# Editing a minibinder against VreA

The starting design was an 88-residue minibinder that sat with its second strand paired along a strand of the target. That target was VreA, the outer membrane TonB-dependent transducer of a trans-envelope signaling system from Orrella dioscoreae. All structures and outcomes here were computed, and none was measured in an experiment.

Target sequence: MPPGMHRYVLPRLRLHDALQQYSQITGRSVLYDARQVAGLYSAPVHGVLDPDEALRKLISLSGLSPHFSGADAFMLKARPQGSGELSPLVAQAFHAQVQSRVTQALCDEPALQDRTYHLTLLFTVGPDRRIEGLRVHAQGRPALEAPVHARLDGLPIGMTAPTDLPQPLTLQLSGRDARVRQECAP

Starting design: SKKDIVQLVLFFTNKKGEPLFVLFANIPKEKLEEVEKLIEKIKKEKDEKKKRKYFKKLLKILGGVGINLKDLNLDDIEIKDIDEIFKN

Modelled complex:
Amino acid sequence: MPPGMHRYVLPRLRLHDALQQYSQITGRSVLYDARQVAGLYSAPVHGVLDPDEALRKLISLSGLSPHFSGADAFMLKARPQGSGELSPLVAQAFHAQVQSRVTQALCDEPALQDRTYHLTLLFTVGPDRRIEGLRVHAQGRPALEAPVHARLDGLPIGMTAPTDLPQPLTLQLSGRDARVRQECAP
Amino acid sequence: SKKDIVQLVLFFTNKKGEPLFVLFANIPKEKLEEVEKLIEKIKKEKDEKKKRKYFKKLLKILGGVGINLKDLNLDDIEIKDIDEIFKN
Repeated sequence: MPPGMHRYVLPRLRLHDALQQYSQITGRSVLYDARQVAGLYSAPVHGVLDPDEALRKLISLSGLSPHFSGADAFMLKARPQGSGELSPLVAQAFHAQVQSRVTQALCDEPALQDRTYHLTLLFTVGPDRRIEGLRVHAQGRPALEAPVHARLDGLPIGMTAPTDLPQPLTLQLSGRDARVRQECAP
Repeated sequence: SKKDIVQLVLFFTNKKGEPLFVLFANIPKEKLEEVEKLIEKIKKEKDEKKKRKYFKKLLKILGGVGINLKDLNLDDIEIKDIDEIFKN
């Protein structure tokens, strides 16, 4: 492994938990406002990366940016609205769009009508604004994976992925989610 | 020499007891006794100037050098081992 690089295998987590693991992996001290981080989630980080690239990816969906006070310590602050290419509003709008389109596409799937499923989806939204590289995991119900894959492979999202958004994306969807009830209602 | 690293979390509150900051710090295990002694000195100390001096020393050990001390409640510092927090 190249010097200064670490191997990351971090799924989407509560941002508090992701920052703890990042701090443990890198040895960096992390300071953050407890209220700003509450309710936020990390982007997945996989691969051999330097600590700065890994951090940028980890917090890319949060609307926060790192401010370093030394080589081994940083704090998180809210990114100014409209600054840079990956603003918190743009990232949140894209994530919401993806989640809505995926949920809507699954509403009419006969295999999912009992609303008891729990799906983990891993995919990229390509330059044509469609889902590609899709992998489906249906917890405890592997028979659902093929019909879900057929429904979502190539699905148009209708929105261009932000340039700096780390991909692939991980989406977890439960049939008991209030979003499913709302979006799939007759 | 052989050193084990311990990851600690510090929870900071304002003077009303509301959550303000969280710090994840990585220190050598042999520094834990020094950290505990500094916390006790901070809790016992009545002179605000000396209390801040001890707290700055604590932060140098923990790696939180950039923390601004103006609104922190220094009488109630909570430090926990990360493993204890995530046990449930």

Binder L20, V22 and F24 made backbone hydrogen bonds with target A34, Y32 and V30, respectively. On one face of this pairing, binder F21 and L23 gathered around target L31, joined by I67 from a binder loop. On the other, binder V22 lay against target Y32, and binder F24 against target L19, Q20 and Y32.

Farther along, binder N26 hydrogen-bonded to target S23 and rested on target G27. Binder Q7 hydrogen-bonded to target Q20 and S23, binder I82 touched target Q20, and the backbone of binder L62 bonded to target S29.

## 1. N26K

N26K was predicted to destabilize the complex severely. The original asparagine, on the binder's second strand, had hydrogen-bonded to both the backbone and side chain of target S23 while lying against target G27. With lysine, the binder could not be placed reliably, so there were no new contacts to interpret. A long, charged side chain probably fitted poorly so close to the target backbone. The starting design remained the current lead.

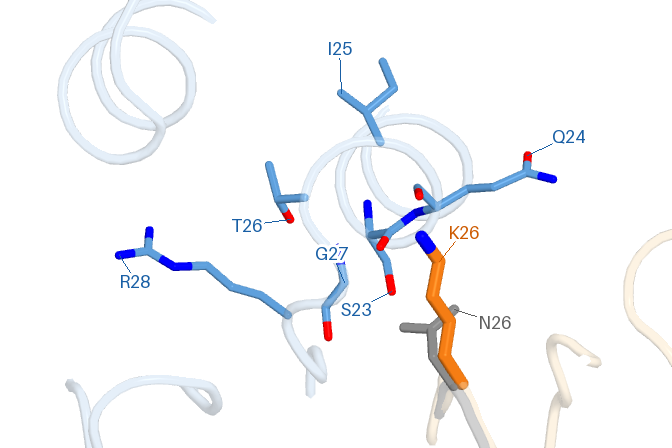
N26K laid onto the earlier design's pose, with the old side chain gray, the new one orange and target S23 through R28 blue. Throughout, dashed lines are the polar contacts of just the one model drawn; the discussion ignores those that don't recur across predictions.

## 2. N26S

Given N26S, binding was expected to be essentially unaltered. Serine gave up the hydrogen bonds to target S23, stayed against target G27 and bonded through its backbone to target S29. The binder resettled, with its Q7 trading contacts at target Q20 for a bond to the backbone of target S23, and its F21 and F24 reaching target D33 and V30.

Since the asparagine's bonds proved dispensable here, lysine's trouble more likely came from size or charge. The edit was not kept.

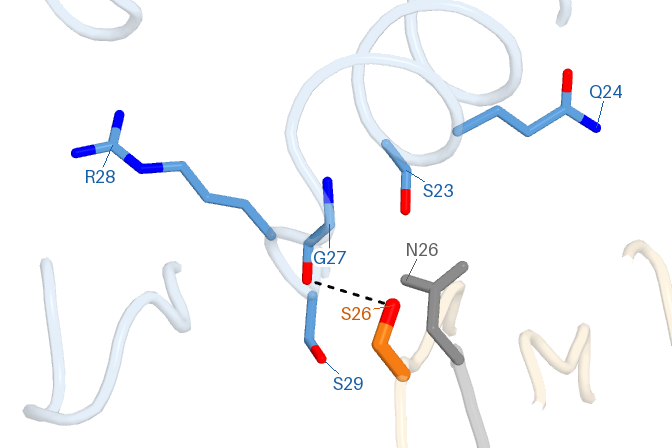
N26S beside target S23, Q24, G27, R28 and S29.

## 3. Q7P

The Q7P candidate came out as affinity-preserving in the prediction. Glutamine, on the binder's first strand, had hydrogen-bonded to target Q20 and S23 and leaned on target Q20 and Q24. Proline made no lasting contact.

In the adjusted pose, binder F21, F24 and N26 picked up contacts with target D33, V30 and S29, while others lapsed, including binder I67 against target L31. Those gains may have offset the losses, or the glutamine's bonds may have been worth little in competition with water. The current lead stayed.

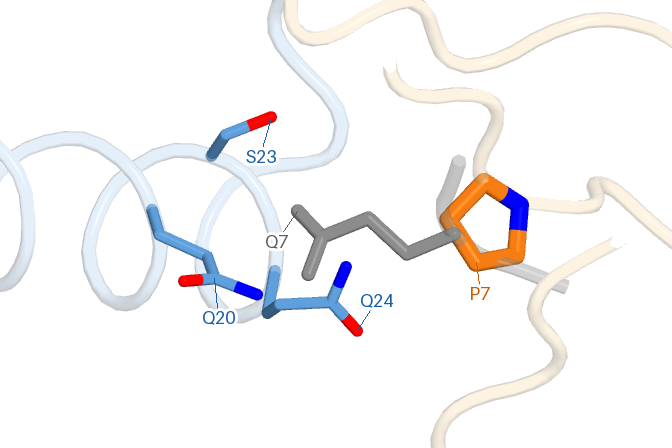
Q7P with target Q20, S23 and Q24.

## 4. F21I + N26R

Between the current lead and F21I + N26R, the better predicted binder was the lead, by a wide margin. Binder F21 had rested against target L31, and binder N26 had engaged target S23 and G27, but the candidate gave no trustworthy pose. Arginine is long and positive like lysine, which made it a plausible culprit. Neither edit was tested alone, however, and both were dropped.

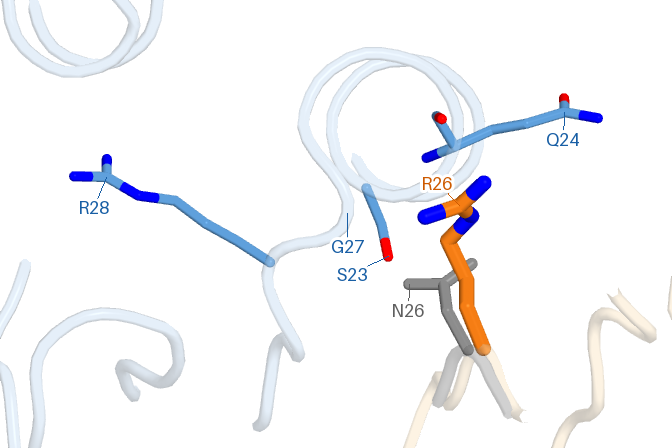
N26R laid onto the earlier design's pose, near target S23, Q24, G27 and R28.

## 5. L62R

L62R left the modelled stability of the complex about where it was. Leucine, in the binder's second helix, had reached target S29 through a backbone hydrogen bond. Arginine held no consistent contact, and as the binder moved, its F24 met target V30 while its Q7 lost some contact with target Q20. The bond from position 62 appeared to be expendable. The edit was not carried forward.

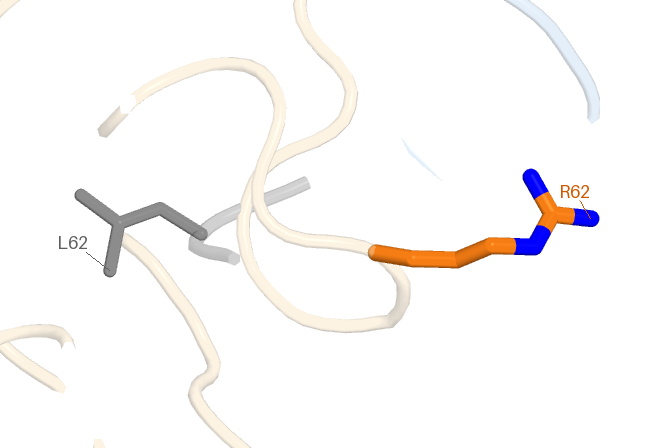
L62R with the old binder laid onto the new pose and no target residue near enough to draw.

## 6. L20I

With L20I, the model expected much the same binding. Both residues, on the binder's second strand, made the same backbone hydrogen bond with target A34, and binder F21 additionally reached target D33. A main-chain bond can survive a side-chain swap as long as the strand keeps its shape, and isoleucine suits strands well. The current lead was unchanged.

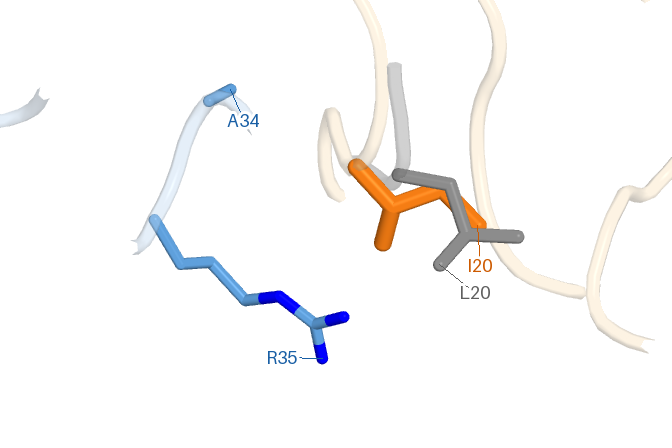
L20I next to target A34 and R35.

## 7. G66L

G66L was classed as neutral for predicted affinity. The glycine, in a binder loop, had only grazed target S69, and leucine only brushed target L31. Binder F21 again gained contact with target D33. A hydrophobic side chain generally helps when it becomes buried, and this one seemed too peripheral for that. It was not retained.

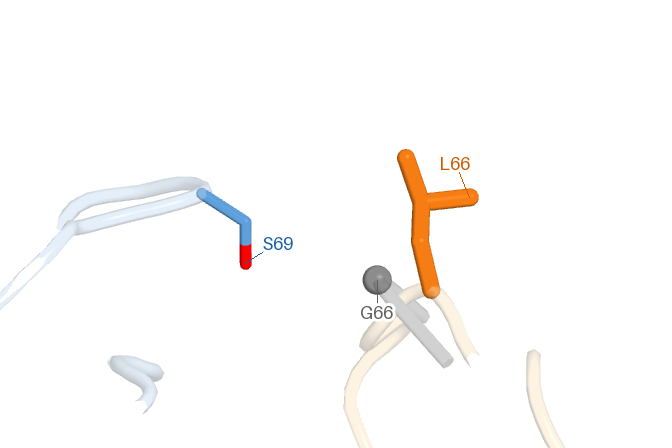
G66L with target S69.

## 8. L20H

Of the current lead and the L20H candidate, neither was predicted to bind better. Histidine preserved the backbone bond with target A34 and also lay against target R35. Elsewhere, binder E18 formed a salt bridge with that arginine, and binder F21 touched target D33. The additions brought no clear benefit, perhaps because polar groups at an interface's rim are already well served by water. The starting design stayed in place.

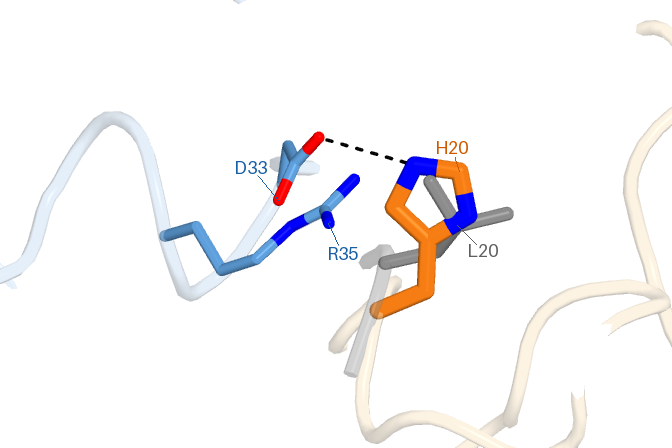
L20H with the old binder laid onto the new pose, showing target D33 and R35.

## 9. E48K

E48K was predicted to stabilize the complex, and it became the current lead. Neither glutamate nor lysine at this position in the binder's second helix made a persistent contact with the target. The pose moved and binder Q7 stopped leaning on target Q20, but the contacts did not explain the gain. Reversing the charge might have altered long-range electrostatics or the binder's own helix.

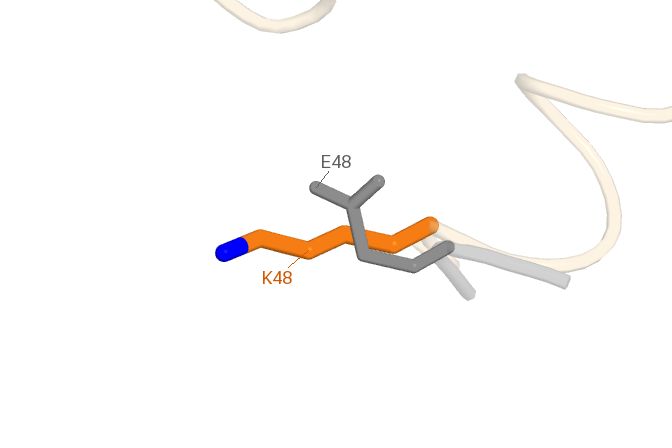
E48K with the old binder laid onto the new pose and no target residue within drawing distance.

## 10. F24Y

Given F24Y, the model expected improved binding. In the current lead, this phenylalanine on the binder's second strand sat among target H16, L19, Q20 and Y32. Tyrosine kept the backbone pairing with target V30, nestled against target L19, Q20, V30 and Y32, and added hydrogen bonds to target Y32 and the backbone of target H16. Binder Q7 also gained a bond to target Q24.

The site apparently suited an aromatic ring with a polar tip, since the hydroxyl found partners while the ring stayed seated. F24Y was carried forward with E48K.

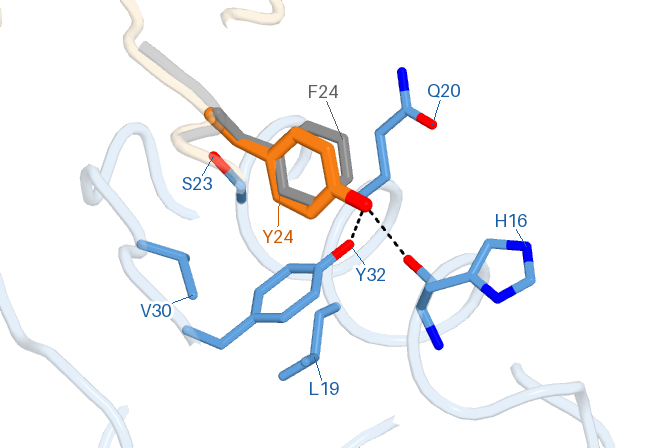
F24Y among target H16, L19, Q20, S23, V30 and Y32.

## 11. L23H

L23H was predicted to be strongly affinity-lowering. Histidine, in the binder's paired strand, still touched target L31 as leucine had, and binder F21 and V65 even gained contacts with target Y32 and S69. The contacts alone therefore did not account for the drop. A likely reading was that a polar ring made a poor partner for the target's leucine, shedding water without gaining hydrogen bonds in return. The edit was discarded.

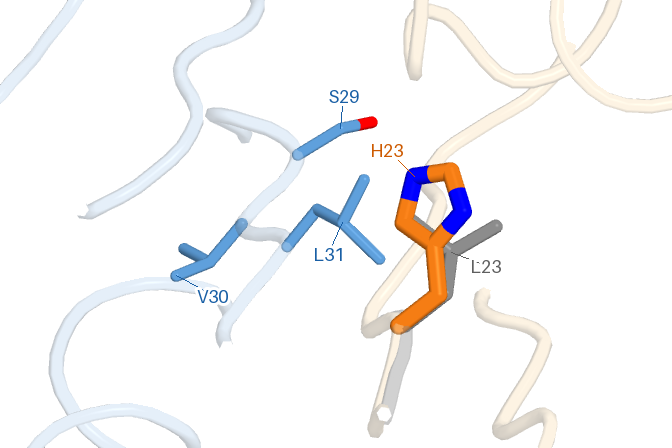
L23H alongside target S29, V30 and L31.

## 12. P19I + F86Y

Between the current lead and P19I + F86Y, the better predicted binder was the candidate. Binder P19, in the loop before the second strand, had only skimmed target A34 and R35, whereas isoleucine settled against A34. In the binder's third helix, F86 had touched target Q24, but tyrosine kept no regular contact. Binder F21 also reached target M75.

Added hydrophobic contact around the start of the strand was a plausible explanation, though neither edit was isolated and neither could take the credit. Both joined the current lead.

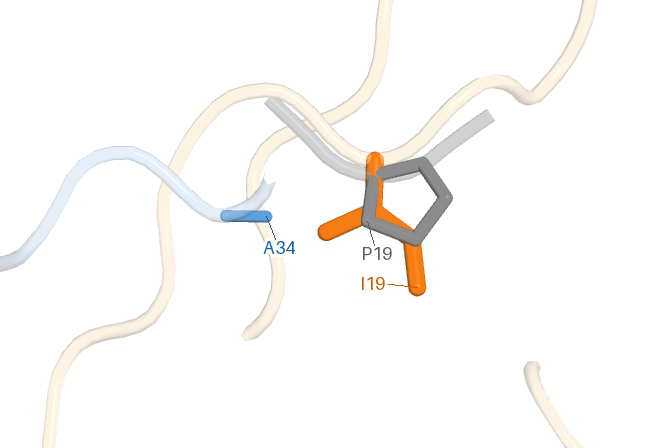
P19I beside target A34.

## 13. F21L

The computed outcome of F21L was a less stable complex. Phenylalanine, on the binder's second strand, had spanned target L31, D33 and M75, while leucine reached only D33. The binder also repositioned, taking its I67 off target S29 and its L69 off target L31. Hydrophobicity alone seemed insufficient here, with the broad ring probably needed to cover the target's leucine and methionine together. The current lead kept F21.

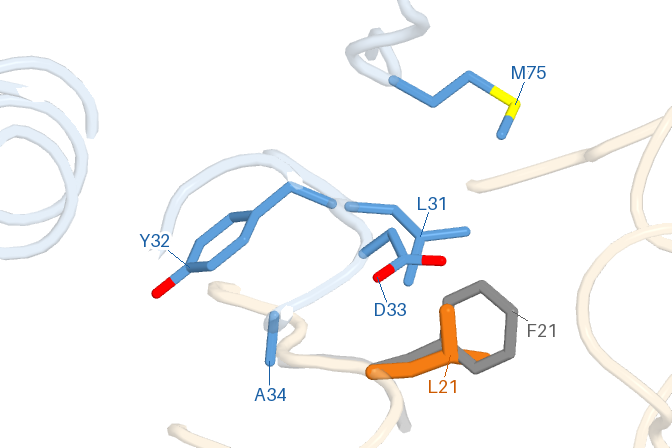
F21L with target L31, Y32, D33, A34 and M75.

## 14. L23Y + N26K

With L23Y + N26K, expected binding was greatly diminished. In the current lead, binder L23 lay against target L31, and binder N26 hydrogen-bonded to the backbones of target S23, G27 and R28 as well as the side chain of S23. The candidate had no dependable placement to compare. N26K alone had caused a similar collapse in the starting design and could have sufficed again, so little could be learned about L23Y. Neither edit was kept.

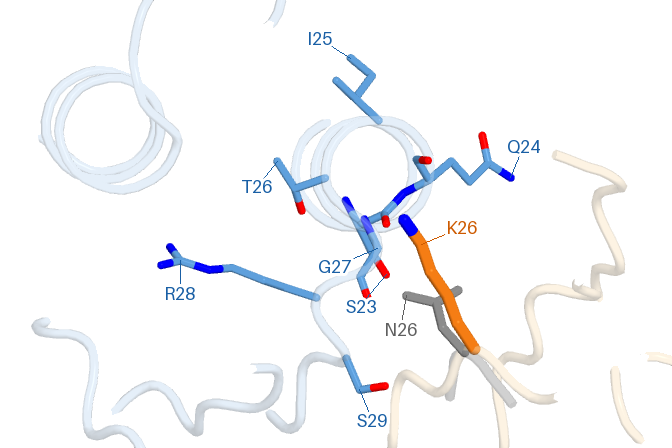
N26K laid onto the earlier design's pose, with target S23 through S29.

## 15. Y24F

The reversion Y24F came out as affinity-lowering in the prediction. Phenylalanine still sat among target H16, L19, Q20, V30 and Y32 and kept the backbone pairing, but the hydroxyl's bonds to target H16 and Y32 were gone. As the pose changed, binder F21, I67 and L69 lost contacts with target M75, S29 and L31, respectively, while binder L62, G64 and V65 gained others.

Together with candidate 10, this supported a useful role for the hydroxyl in two different backgrounds. The current lead retained Y24.

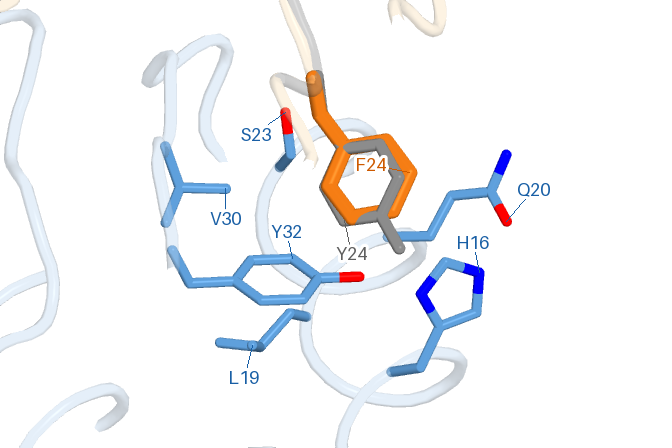
Y24F among target H16, L19, Q20, S23, V30 and Y32.

## The final design and what the predictions favored

The best design overall was candidate 12, carrying P19I + F24Y + E48K + F86Y. It was predicted to bind far better than the start, and its interface was modelled with confidence.

Final design: SKKDIVQLVLFFTNKKGEILFVLYANIPKEKLEEVEKLIEKIKKEKDKKKKRKYFKKLLKILGGVGINLKDLNLDDIEIKDIDEIYKN

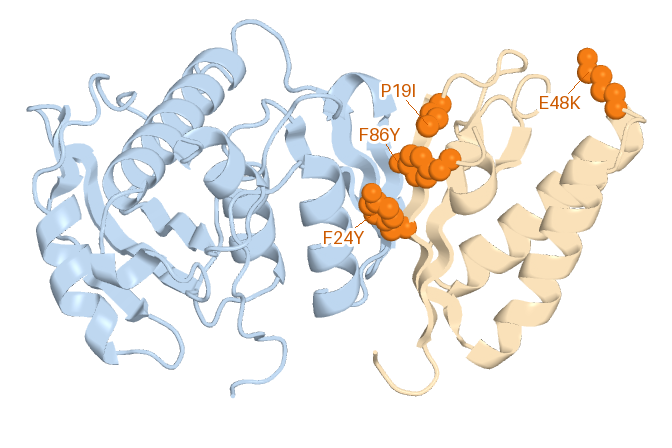
The whole final complex, with the target pale blue, the binder pale orange and the side chains that differ from the start shown as orange spheres.

The predictions favored a binder strand paired through the backbones of positions 20, 22 and 24 with target A34, Y32 and V30. On one face, they preferred a broad aromatic ring at binder 21, spanning target L31, D33 and M75, and a nonpolar leucine at binder 23 against target L31. On the other, binder V22 met target Y32 and was never varied, while binder 24 did best as tyrosine, combining ring contact with hydrogen bonds to target H16 and Y32. Binder 26 suited a small, neutral, polar residue, either asparagine or serine, beside the target backbone around G27.

Binder positions 7, 20, 62 and 66 tolerated the edits tried without benefit. Lysine at binder 48 helped for reasons the contacts did not reveal, and binder I19 and Y86 were supported only as a pair. The predictions argued against shrinking binder F21 to leucine, putting histidine at binder 23, removing the hydroxyl from binder Y24, or placing a long, positively charged side chain at binder 26.